Side-chain swaps in a minibinder against acetylglutamate kinase

A binder at this site on acetylglutamate kinase from Staphylococcaceae faced a mixed chemical problem. Glycine-rich loops exposed backbone groups, charged side chains lay close beside nonpolar ones, and any polar group stripped of water needed a new partner.

The target sequence was: MNYIVIKIGGSTLTELHETTIDDIAQLKQQDLHPIIIHGGGPFINQALEQQGVDSLFEDGLRVTTDEVMSITSQILIGKVNPQLVSKMNDENIQSIGLNGIDAKLFDVEPLNEKYGYVGEPININTAVIDHLTEEYIPVIASIGRHKTSRHLYNINADTLAYKIAQTLNAPIYLLSDIPGVMIDNKVKATLNSEHIKNYIEQEQIYGGMIPKVQDAISAIEYGCQKVVIAAGNEAHVVERIRTGKGIGTTIVL

The starting minibinder, of 91 residues, was: SDLERAQEALDDIFREFYRVYMNSPFANDGEARPYATDYDYDILRRFRHLIQRFLALNNRGVNTPADAREARDLARQFRDLLPRLRRRLAQ

All structures and changes in binding were computed, and none was checked by experiment. The binder met the target with two helices and the loop between them. Each variant was compared with the working design, the best one up to that point.

The swap A32M replaced a loop alanine that only grazed the target's F57 and G60. Against the target, the variant was predicted to perform on par with the starting design. Methionine reached the target's L61, but this contact brought no evident benefit, and alanine stayed.

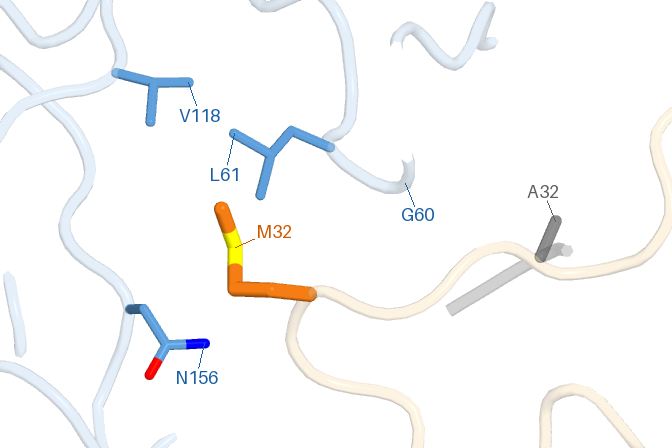
A32M is shown with the old side chain in gray, the new one in orange and target residues G60, L61, V118 and N156 in blue. Here and below, any dashes link polar atoms that lie close in one sampled model; a bond that most other predictions lack is treated as absent in the text.

In the second helix, Q52L replaced a glutamine that lay against the target's E15 and hydrogen-bonded to N233. With this swap, predicted binding became far better. Leucine packed against the target's N233 and E234. Elsewhere, binder R48 gained a salt bridge to target D177, binder Y41 met target P42, and the backbone of binder R33 bonded to target N45. Leucine is cheaper to desolvate than glutamine and may have let the helix seat more favorably. The variant became the working design.

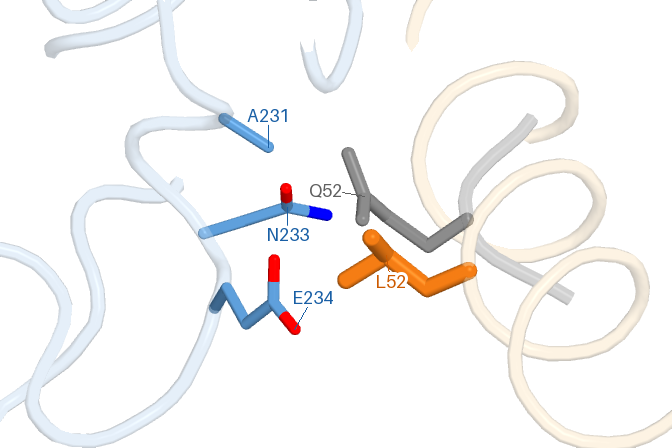
Q52L is shown with target residues A231, N233 and E234.

R33I/Y35N/L44S altered the loop and second helix. R33 had bonded through its backbone to target N45, Y35 had no lasting partner, and L44 had skimmed target S11 and D177. When binding was assessed, the variant was predicted to bind far more strongly than the working design. N35 hydrogen-bonded to the backbone of target S55, while I33 and S44 made only marginal contact. The binder's D29, G30 and A32 gained contacts with target K212, S11 and F57, respectively, although binder Y21 left target I178 and binder R48 lost its bond to target T14. The loop seemed to fit better, but this comparison could not apportion the credit. All three swaps were carried forward.

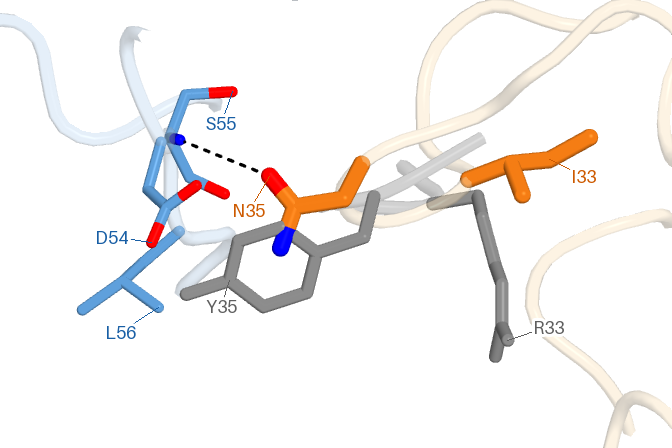
R33I and Y35N are shown with target residues D54, S55 and L56.

In the first helix, D11T changed an aspartate whose backbone bonded to target N185. The variant performed about as well as the working design in the prediction. Threonine scarcely reached N185, suggesting that the bond contributed little. The swap was not kept.

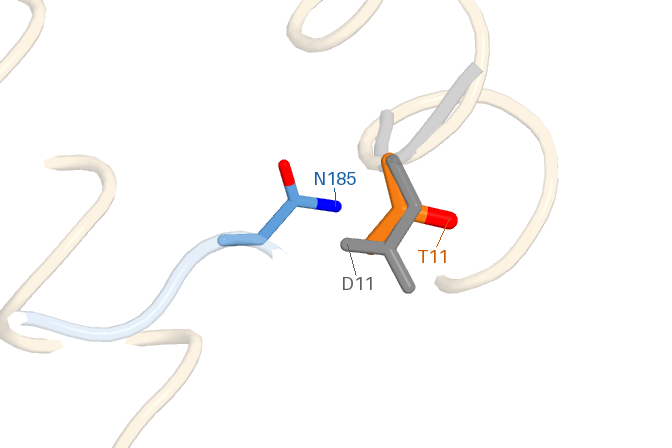
D11T is shown with target residue N185.

Farther along that helix, R19L replaced an arginine resting on target Y206. Here, computed binding stayed about where it was. Leucine rested on the same tyrosine, so a stretch of hydrocarbon apparently served with or without a charge. Arginine was retained.

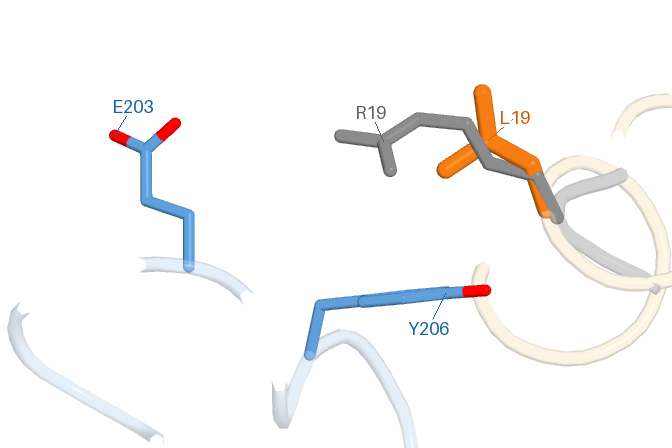
R19L is shown with target residues E203 and Y206.

L55V shortened a second-helix side chain that lay against target P179 and V187. The variant was expected to bind about as strongly as the working design. Valine kept those partners, while the binder's I51 and F54 gained packing against target M182, perhaps compensating for the smaller side chain. Leucine stayed.

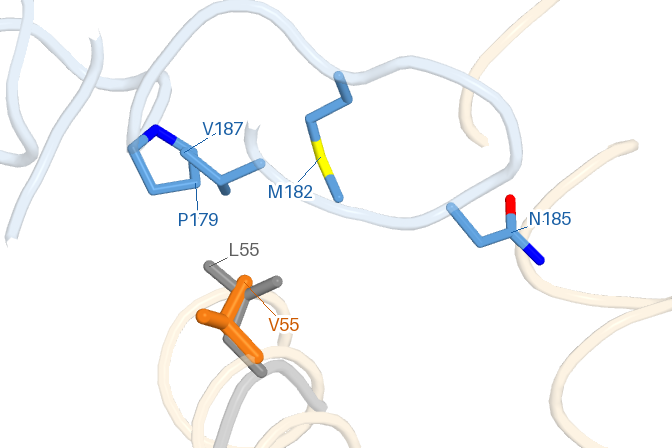
L55V is shown with target residues P179, M182, N185 and V187.

N58S changed a second-helix asparagine that hydrogen-bonded to the backbone of target N185. Against the target, its modelled performance was level with the working design. Serine bonded to neighboring K186 instead, and binder Y21 regained target I178. One polar attachment seemed to substitute for another, and the swap was set aside.

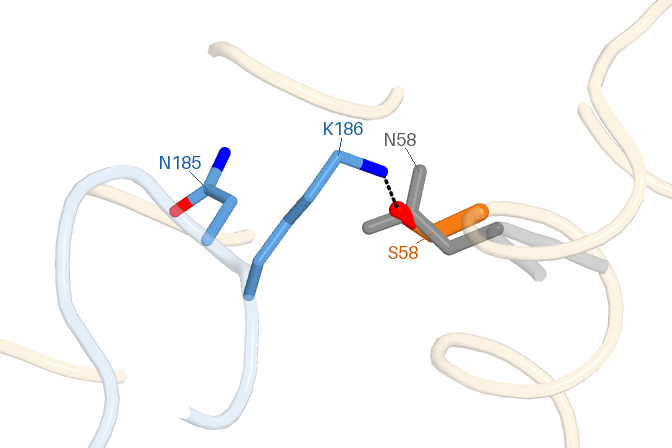
N58S is shown with target residues N185 and K186.

E31Y/R48H/H49Y changed three polar residues. In the loop, E31 had hydrogen-bonded to the backbone of target G10, G40 and G41. In the second helix, R48 had formed salt bridges with target E15 and D177, and H49 had bonded to E15. For this combination, predicted binding became far worse. Y31 merely brushed target F57, H48 bonded to target D177 and N233 without the salt bridges, and Y49 kept the bond to E15. Binder D29 also lost its links to target S11 and K212. A carboxylate suits a cluster of backbone amides, and arginine suits an acidic patch, so losing either could have been costly. The variant was discarded.

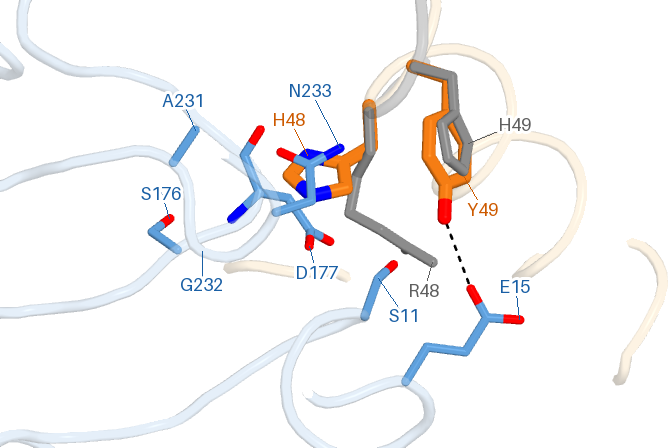
R48H and H49Y are shown with target residues including S11, E15, D177 and N233.

N35Y restored the original loop tyrosine in place of the asparagine bonded to the backbone of target S55. On assessment, the variant was predicted to bind less strongly than the working design. Tyrosine found packing against target L61 and V118, but binder D29 lost its backbone bonding to target S11, and binder Y18 left target Y206. This reversal isolated a benefit of N35, probably because its short polar side chain helped position the loop. Asparagine stayed.

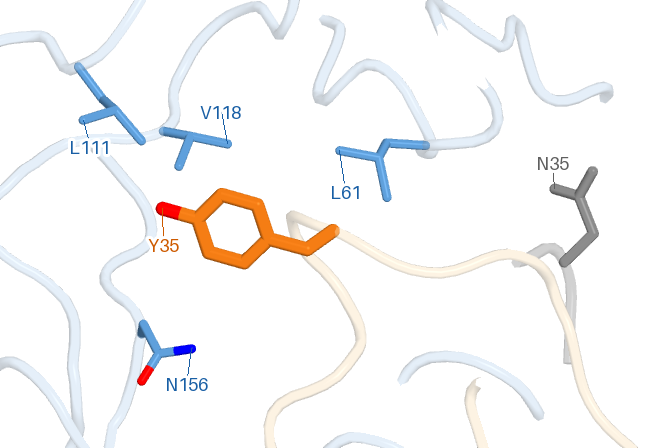
N35Y is shown with target residues L61, L111, V118 and N156.

Next door, A36K replaced an alanine nestled against target N45. The variant performed worse than the working design in the calculation. Lysine made only glancing contact with target N45 and E49, and the binder's G30, E31 and A32 lost contacts with target S11, G40 and F57, respectively. The long side chain probably disturbed the seating of the loop, and it was not adopted.

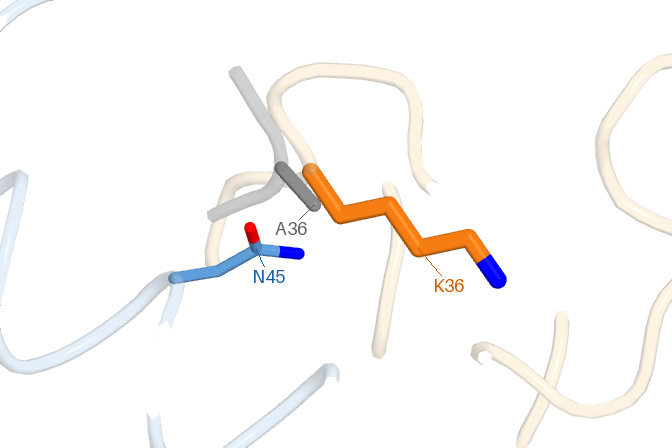
A36K is shown with target residue N45.

F14Y/I51Y/L52K involved both helices. F14 had packed against target M182 and N185, I51 against target P179, and L52 against target N233 and E234. With these swaps, modelled binding got worse. Y14 kept the same partners, Y51 spread across target D177 to P179 and A231, and K52 retained only E234. Binder F47 lost target I178, while binder D29 traded its salt bridge with target K212 for one with K7. Bulk at position 51 or charge at 52 may have shifted the helix, but neither was tested alone. The working design stood.

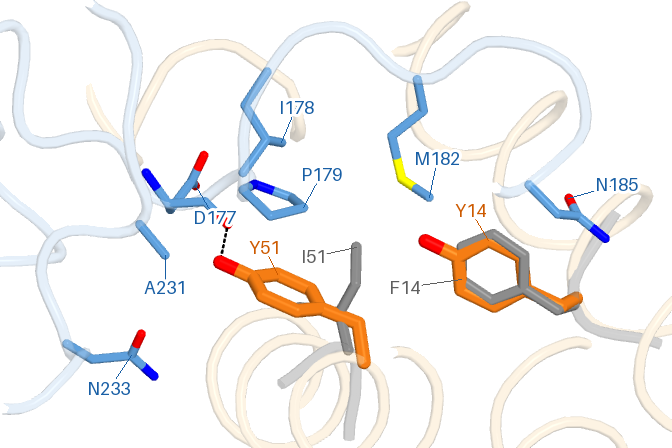
I51Y and F14Y are shown with target residues including D177, I178, P179, M182 and N185.

In R15N/I33K/I51M, the first-helix arginine had hardly touched target N185, the loop isoleucine had skimmed target N45 and F57, and I51 had rested on target P179. The variant was predicted to bind more weakly than the working design. N15 bonded to target N185 as binder D11 lost its own bond there, K33 remained peripheral, and M51 reached target M182 as well as P179. These contacts did not explain the decline. None of the swaps was kept.

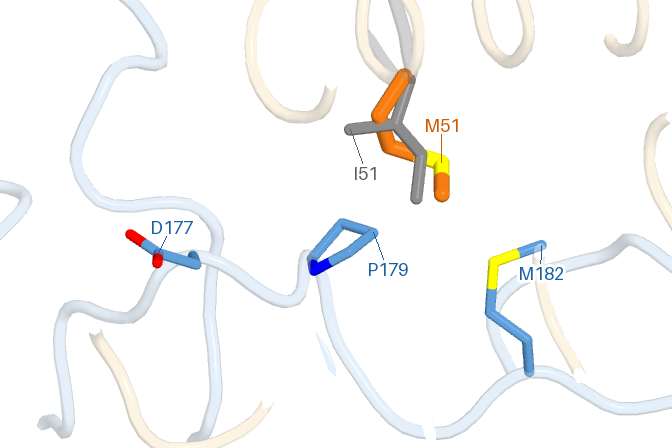
I51M is shown with target residues D177, P179 and M182.

F47E replaced a second-helix phenylalanine that leaned on target I178. Against the target, the variant was predicted to perform far worse than the working design. Its binding geometry was too uncertain for new contacts to be assigned. A carboxylate near nonpolar I178 and acidic D177 would plausibly be unfavorable, and removing the ring might also have unsettled the binder's own packing. Phenylalanine stayed.

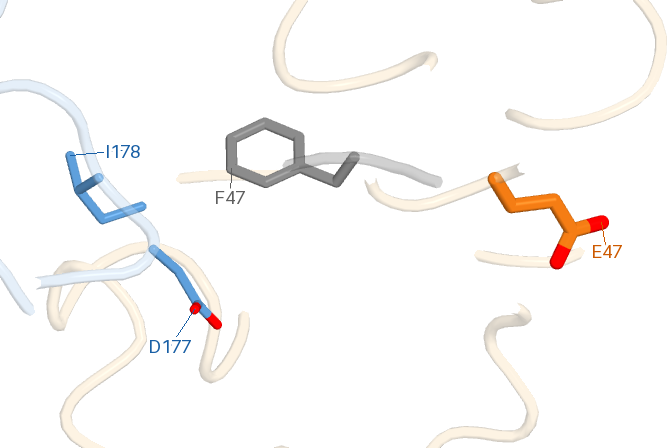
F47E is overlaid on the earlier design's pose with target residues D177 and I178.

F14N/D29G/A36L altered the first helix and loop. F14 had covered target M182 and N185, and A36 had met target N45. D29 had hydrogen-bonded to target S11, S176 and D177 and paired with K212, despite the nearby like charge of D177. In this case, computed binding became far worse. N14 bonded to N185, but G29 and L36 were almost out of contact, and the binder's G30, N35 and F47 lost their holds on target S11, S55 and I178. Loss of the aspartate's network was a likely contributor, though inseparable from the lost ring at 14 and added bulk at 36. The variant was dropped.

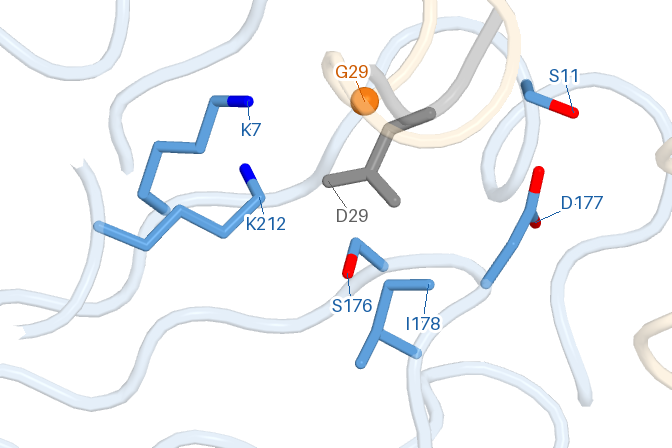
D29G is shown with target residues K7, S11, S176, D177, I178 and K212.

The best design overall carried Q52L/R33I/Y35N/L44S. It was predicted to bind far better than the start, with a confidently modelled interface.

Its sequence was: SDLERAQEALDDIFREFYRVYMNSPFANDGEAIPNATDYDYDISRRFRHLILRFLALNNRGVNTPADAREARDLARQFRDLLPRLRRRLAQ

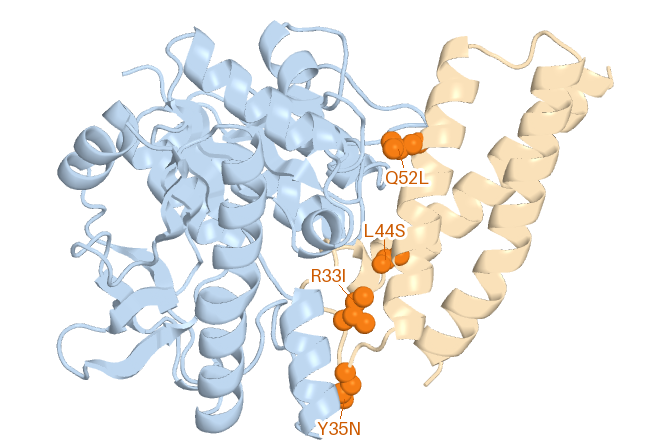
The whole complex is shown with the target in pale blue, the binder in pale orange and the side chains changed from the start as orange spheres.

For this target, the predictions favored a closely fitted polar loop flanked by helical packing. In the binder's loop, that meant asparagine at 35 for the target's S55 backbone and small alanine at 36 against N45. The binder's acidic D29 near target K212, acidic E31 at the glycine-rich loops and basic R48 between target E15 and D177 also appeared important, although they were changed only in combinations. On the helices, the predictions favored phenylalanine at 47 against target I178 and leucine at 52 against target N233 and E234, while positions 11, 19, 55 and 58 tolerated the swaps tried. They argued against tyrosine at 35, lysine at 36, glutamate at 47, and combinations that stripped the loop of either of those carboxylates.